# Mutating a minibinder against a Paraburkholderia universal stress protein

The target was a universal stress protein from Paraburkholderia, or possibly one domain of it.

Target sequence: MNPTGGTNIAMTQSGSILVYYDGSPEAKCALERTGKLASSCGKRVHVLVVIDTVSAIASSAGMLSGAAYSVMVGATSVILDEAVLHLTAQGTVPRGHASQGGVVDAITRHAALVDADMIVVGYRRLRGLAKWLSSHPTLDQLVERSAGRTVVAVPVA

Starting minibinder, 66 residues: SNEDVAFAFKLYRTKDGRRFVSAGLLDPNDRPRYPPREREFPDGDDDVSDAIYALFAELELAAEED

Here is the predicted structure of the unmutated complex.
Amino acid sequence: MNPTGGTNIAMTQSGSILVYYDGSPEAKCALERTGKLASSCGKRVHVLVVIDTVSAIASSAGMLSGAAYSVMVGATSVILDEAVLHLTAQGTVPRGHASQGGVVDAITRHAALVDADMIVVGYRRLRGLAKWLSSHPTLDQLVERSAGRTVVAVPVA
Amino acid sequence: SNEDVAFAFKLYRTKDGRRFVSAGLLDPNDRPRYPPREREFPDGDDDVSDAIYALFAELELAAEED
């Protein structure tokens, strides 16, 4: 069997597009690209924002009190609204989703929930080849766990 | 000249258990810019990262200046 015969990078898909958004410059580039992708293929767009409680616990003991959590929820709501407005201005009517916990876990769960065949994330380049990807989630974890879905990485411009 | 180009990655496994990462560049019109490239990676060696880095480097080289 031709190794490329079982995979097709071309945009002939029946599922939806799930874009991860965290408000970062690279994520804004991912949003914009998703709008273009959706326009060209007529796919439904889902936006996912994540209250990253795993990172919050790792960076602060006790700061995950009710008050700290409420601040994170509020901030996440603001960036979700921003993403929906951005895509709407591009002519795409998205469905917004918010989740909490680990980012890769949330992405893979929601990709299954919305029948996504494409997951879109932003990334930043680092100097040097050893760590050229700086994204959260890390691209390799996402590709490994995406169950054969296409992962599209959009560089910050 | 490649600032609007996105990278697309897909992991798959053949029936005999061999693992591959497929990668391609998508131009601004969401068309593959070059034929997709694939790389097999060994079981239990490095994680998928080495295959991704290798494919990314190959695609960047192909995309540079034509």

The site combined an exposed strand edge with neighbouring helices. The starting binder's first strand paired with target Val151 and Ala153, its helix lay against target Trp132, Asp140 and Val143, and its loops met target Arg33. All structures and outcomes here were computed, not measured. Each mutant was compared with the parent, meaning the best design up to that point.

## I52M/Y53Q

Put simply, I52M/Y53Q was predicted to make the binder stick more tightly. In the binder's helix, Ile52 had touched target Asp140 and Val143; Met52 kept both and also reached Trp132 and Leu139. Gln53 lay against target Trp132, as the tyrosine had. The pose shifted, and binder Pro32 left target Ala10. Methionine's long, flexible chain may have suited this largely hydrophobic patch, but neither mutation was tested alone. This mutant became the parent.

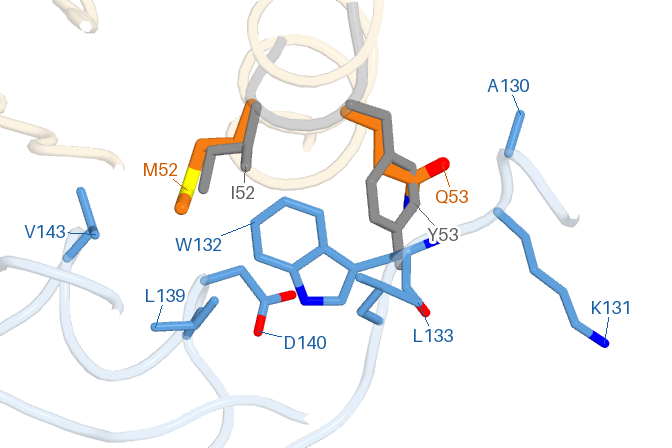
I52M/Y53Q near target Trp132, Leu139, Asp140 and Val143, with old side chains gray, new ones orange and target residues blue. The close-ups each come from a single predicted structure, whose polar contacts are dashed; the discussion ignores those that don't recur across predictions.

## M52V/F56A

The computed verdict on M52V/F56A was inconsequential. Val52 retained only target Val143 from methionine's broad footprint. Further along the binder's helix, Phe56 had grazed target Tyr123, and Ala56 made no lasting contact. The lost packing did not explain the tie, though opposing effects could have cancelled. The parent stayed.

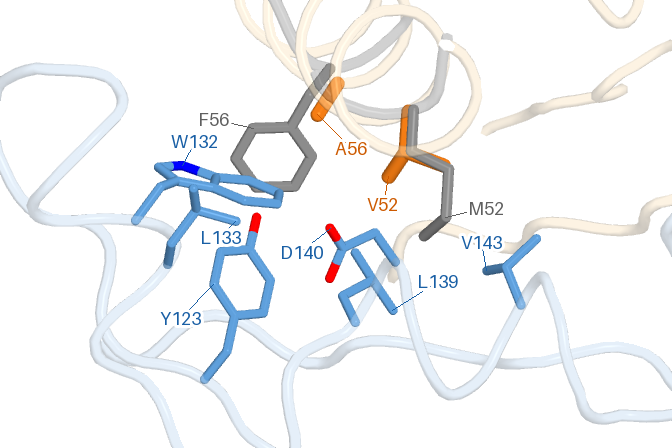
M52V/F56A with target Tyr123, Trp132, Leu139 and Val143.

## N29T

Taken alone, N29T was expected to bind about as tightly as the parent. Asn29, in a binder loop, had only brushed target Ser40, and threonine found no steady partner. There was apparently little to lose, and the mutation was dropped.

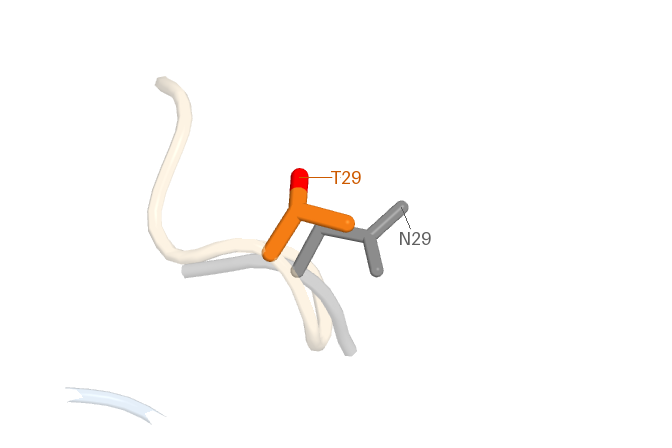
N29T, with no target residue close enough to draw.

## D30N

On a quick pass, D30N seemed to help predicted binding. In the same binder loop, Asp30 had formed a salt bridge with target Arg33 and rested on Leu37. Asn30 kept only the leucine contact, so the contacts alone did not explain the gain. A neutral amide might be cheaper than a carboxylate to shield from water beside a hydrophobic residue. D30N was carried forward.

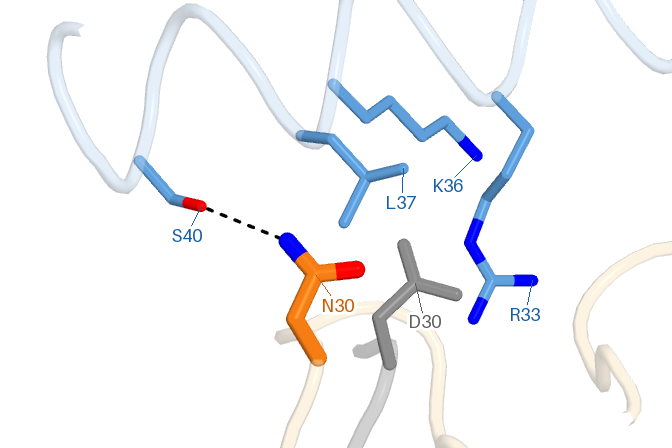
D30N with target Arg33, Lys36, Leu37 and Ser40.

## L26M/R31K

The model output for L26M/R31K was essentially unaltered binding. On the binder's second strand, Met26 preserved leucine's backbone hydrogen bond to target Arg33 and added packing on Val152. Neither arginine nor lysine at loop position 31 engaged the target steadily. Binder Met52 picked up target Leu133, but the additions brought no clear benefit and the parent was kept.

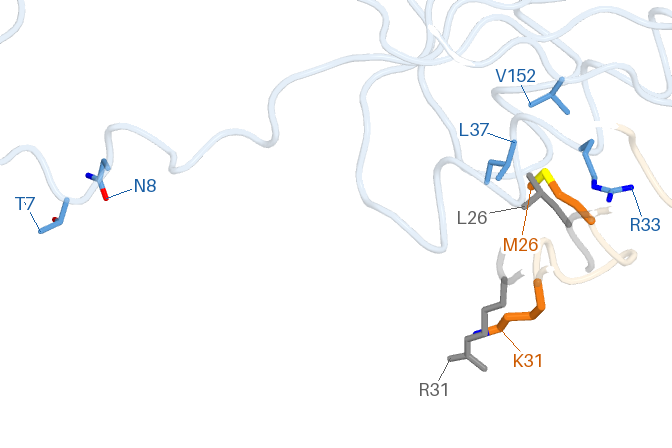
L26M/R31K with target Arg33, Leu37 and Val152.

## F7V/D27Q

F7V/D27Q left the binder sticking much as before in the prediction. On the first strand, Val7 gave up phenylalanine's packing on target Tyr123 but still paired with the Ala153 backbone. In the loop, Gln27 inherited aspartate's backbone hydrogen bond to target Arg33. Main-chain bonds can survive side-chain swaps, which probably explained the tolerance. Neither mutation was retained.

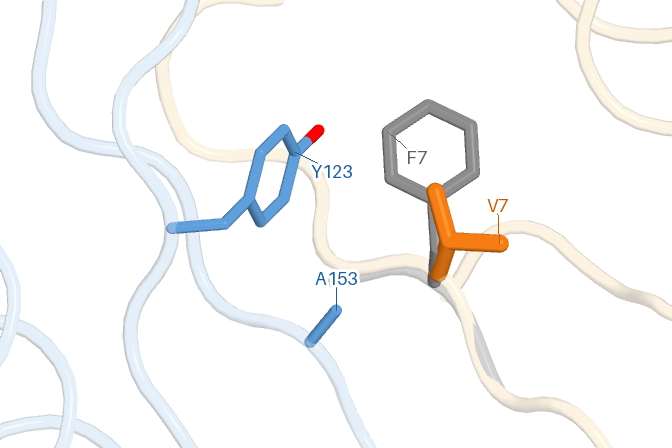
F7V with target Tyr123 and Ala153.

## F56V

For F56V, the computed verdict was beneficial. In this parent's model, binder Phe56 lay against target Tyr123 and Leu129. Val56 met Ala130 instead, while binder Met52 regained target Trp132. A smaller side chain may have let the binder's helix settle more comfortably; if so, that benefit could have masked a cost of M52V in M52V/F56A. F56V joined the parent.

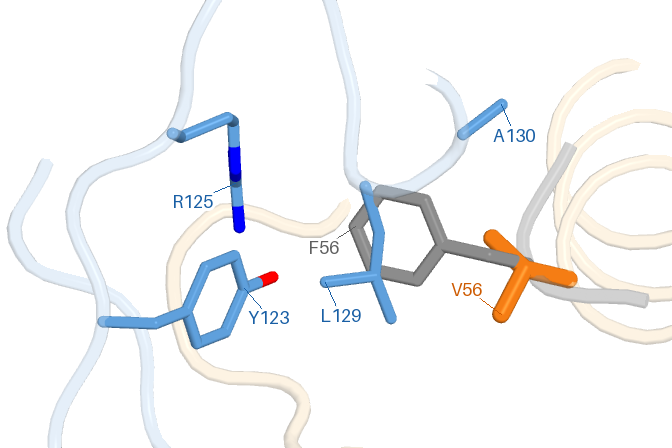
F56V with target Tyr123, Arg125, Leu129 and Ala130.

## A8I

By itself, A8I looked likely to match the parent's predicted binding. Ala8, on the binder's first strand, had skimmed target Thr150, Val151 and Val152; isoleucine packed against Thr150 and Val152. Binder Glu3 gained a backbone hydrogen bond to target Arg125, and binder Leu11 reached target Val143 and Glu144, but Met52 lost target Trp132. The extra contacts did not amount to a better design, so alanine stayed.

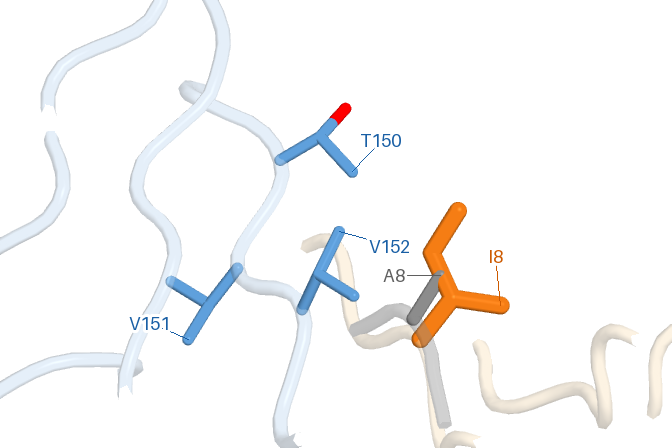
A8I with target Thr150, Val151 and Val152.

## N2D

A quick look at N2D suggested no effect on predicted binding. Neither residue at this loop position near the binder's N-terminus held a target contact, so the added charge presumably had nothing to act on. It was not kept.

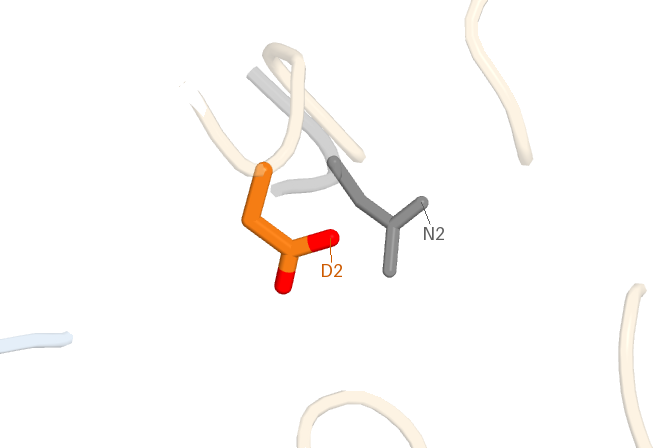
N2D, with no target residue within drawing range.

## V5D/D47K

For V5D/D47K, the model returned improved binding. Binder loop residue Val5 had lightly touched target Arg33, Arg125 and Pro155, and Asp5 still only grazed Arg33 and Pro155. Helix position 47 had no steady contact either way. Binder Leu11 gained target Glu144, and Met52 traded target Trp132 for Leu133.

These small changes offered no clear explanation. Longer-range electrostatics might have contributed, with Asp5 near a target arginine and Lys47 on the helix facing target Asp140 and Glu144. Neither mutation could be credited separately, and both entered the parent.

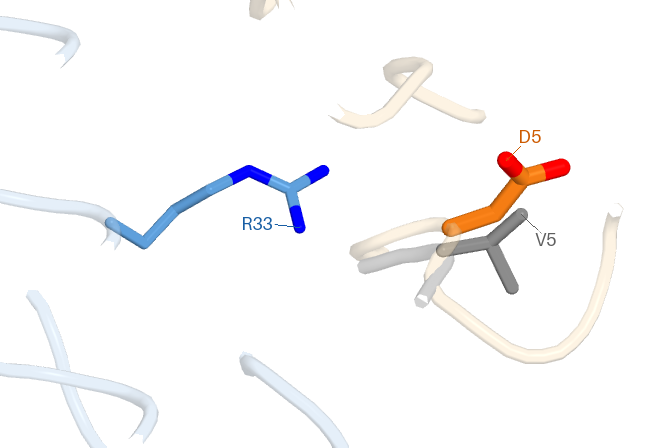
V5D with target Arg33.

## F7I/S49G

In short, F7I/S49G was predicted to stick as well as the parent. Binder Ile7 lost the ring's packing on target Tyr123 and Leu129 but kept the strand pairing with Ala153. In the helix, Gly49 only just reached target Asp140, where serine had packed. Binder Pro28 gained a backbone hydrogen bond to target Lys36. The pairing again seemed to matter more than the ring, and the parent stood.

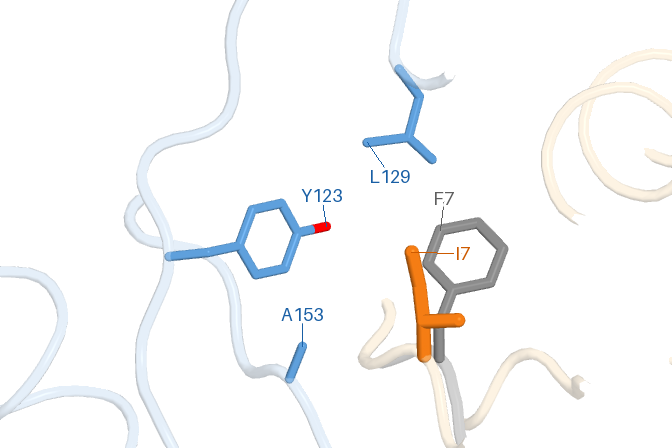
F7I with target Tyr123, Leu129 and Ala153.

## D4L/Q53W

D4L/Q53W came out as inconsequential for computed binding. Binder Leu4 kept the loop's backbone hydrogen bond to target Arg33 and added packing on Pro155 and Ala157. Trp53 leaned on target Trp132, whereas glutamine had met Leu133. The pose moved: binder Glu60 formed a salt bridge with target Arg125, while Met52 and Val56 lost target Leu133 and Leu129, respectively. Gains and losses may have balanced, and the pair was set aside.

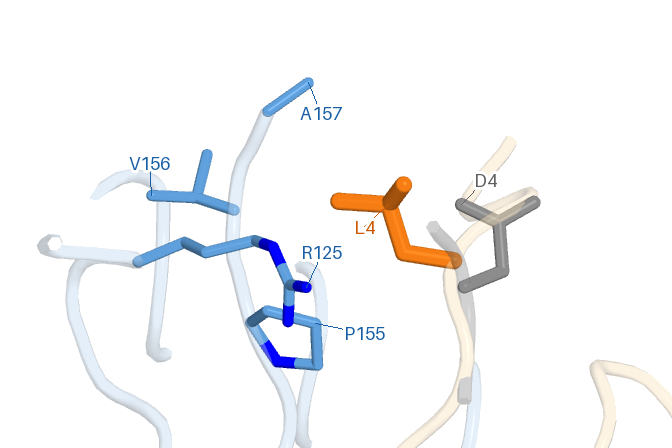
D4L with target Arg125, Pro155, Val156 and Ala157.

## S49G

On its own, S49G was expected to bind as tightly as the parent. Removing the serine side chain from the binder's helix again left only a faint touch on target Asp140. That packing evidently contributed little, though without a gain serine was retained.

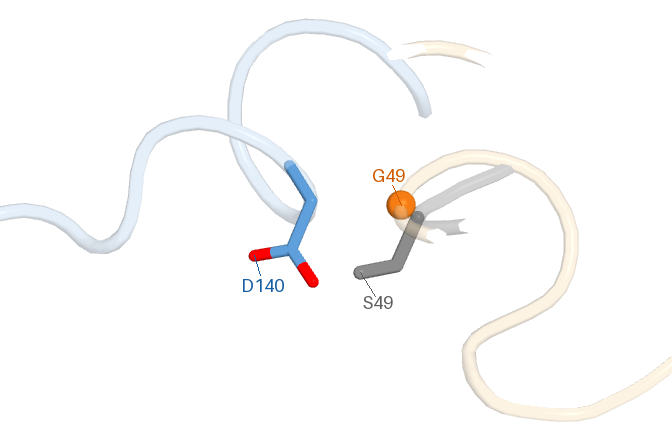
S49G with target Asp140.

## F7I/V48L

At first pass, F7I/V48L seemed neutral for predicted binding. Binder Ile7 exchanged target Tyr123 and Leu129 for Trp132, with its backbone still bonded to Ala153. At helix position 48, leucine met target Val143 and Glu144, where valine had met Asp140 and Glu144. Both positions appeared to accept alternative hydrophobic shapes, and the parent was unchanged.

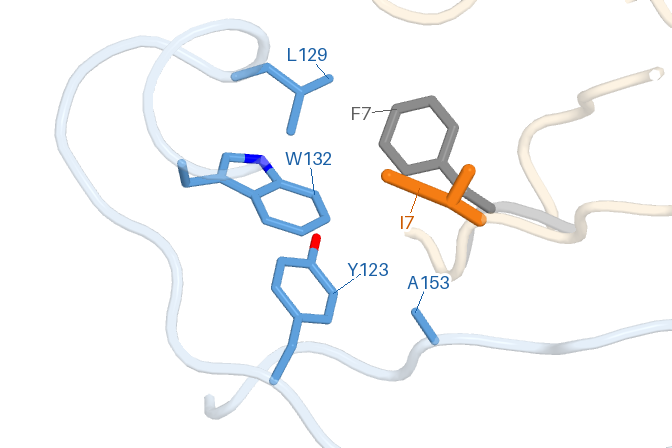
F7I with target Tyr123, Leu129, Trp132 and Ala153.

## F20I/V56A

Modelled binding for F20I/V56A was about the same as the parent's. Position 20, on the binder's second strand, had no steady target contact either way. Ala56 kept valine's contact with target Leu129 and added Ala130. Binder Gln53 reached target Ser134, and Glu60 met target Gly128 and hydrogen-bonded to the Leu129 backbone, while Leu11 lost target Glu144. The tie was consistent with position 56 suiting small side chains. Valine stayed, as did Phe20.

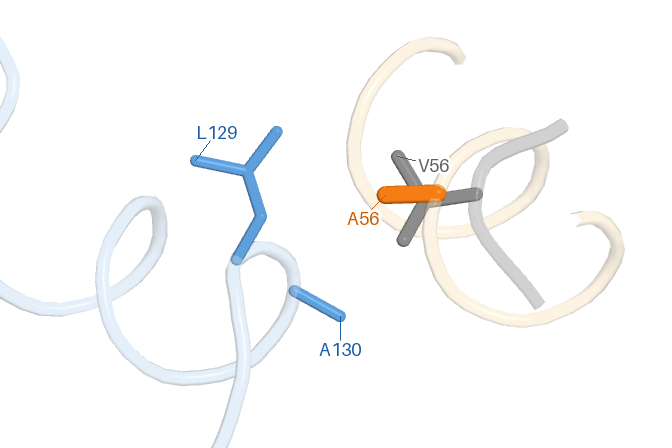
V56A with target Leu129 and Ala130.

## M52H

Put plainly, M52H was predicted to make the binder stick far less tightly. Binder Met52 had spanned target Leu133, Leu139, Asp140 and Val143. Histidine hydrogen-bonded to Asp140 and still touched Val143, but lost both leucines, and binder Ser49 came off target Asp140. Ile52 and Val52 had also missed those leucines, so lost reach was probably not the whole cause. More likely, a rigid, polar ring fitted this hydrophobic patch poorly, and one hydrogen bond could not compensate. The mutation was rejected.

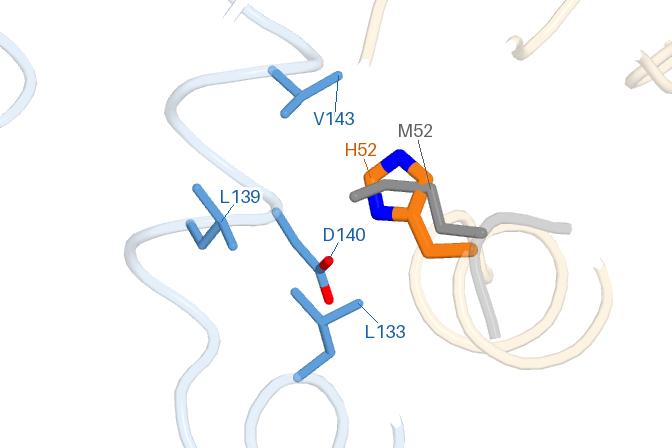
M52H with target Leu133, Leu139, Asp140 and Val143.

## The resulting complex

The best design carried V5D/D30N/D47K/I52M/Y53Q/F56V. Its predicted binding was far better than the starting design's, and its interface was modelled with confidence.

Final sequence: SNEDDAFAFKLYRTKDGRRFVSAGLLDPNNRPRYPPREREFPDGDDKVSDAMQALVAELELAAEED

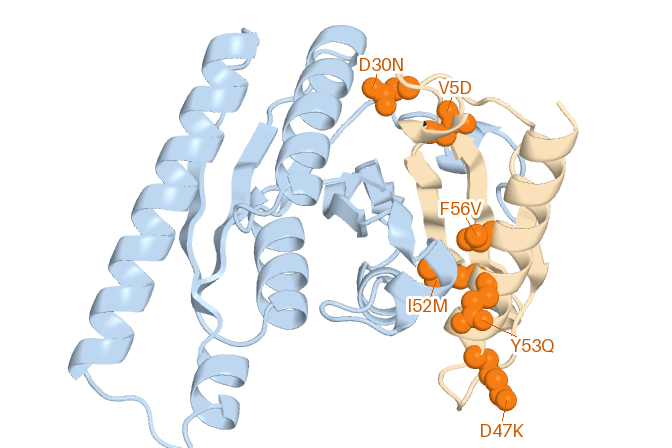
The whole final complex, with the target pale blue, the binder pale orange and side chains that differ from the start as orange spheres.

## What the predictions favored

The predictions favored a binder that extended the target's sheet, with the backbones of binder Phe7 and Phe9 paired to target Ala153 and Val151. Position 7 tolerated valine or isoleucine in double mutants. Phe9, which covered target Leu129 and Val143, was never varied.

On the binder's helix, they favored an aliphatic side chain at 52, with methionine reaching target Leu133, Leu139 and Val143, and a small one at 56, beside target Leu129. Val48 and binder strand residues Leu11 and Arg19 gathered around target Glu144, the arginine through an untested salt bridge.

Target Arg33 was held by the backbones of binder residues 4, 26 and 27. Neutral Asn30, which hydrogen-bonded to it in the final model and rested on target Leu37, was preferred over aspartate. Asp5 and Lys47 were supported only as a pair, as were Met52 and Gln53.

The predictions argued most strongly against histidine at binder position 52, and also against phenylalanine at 56. Extra hydrophobic packing at 4, 8 or 26 brought no evident gain, and neither did the mutations at peripheral positions 2 and 29.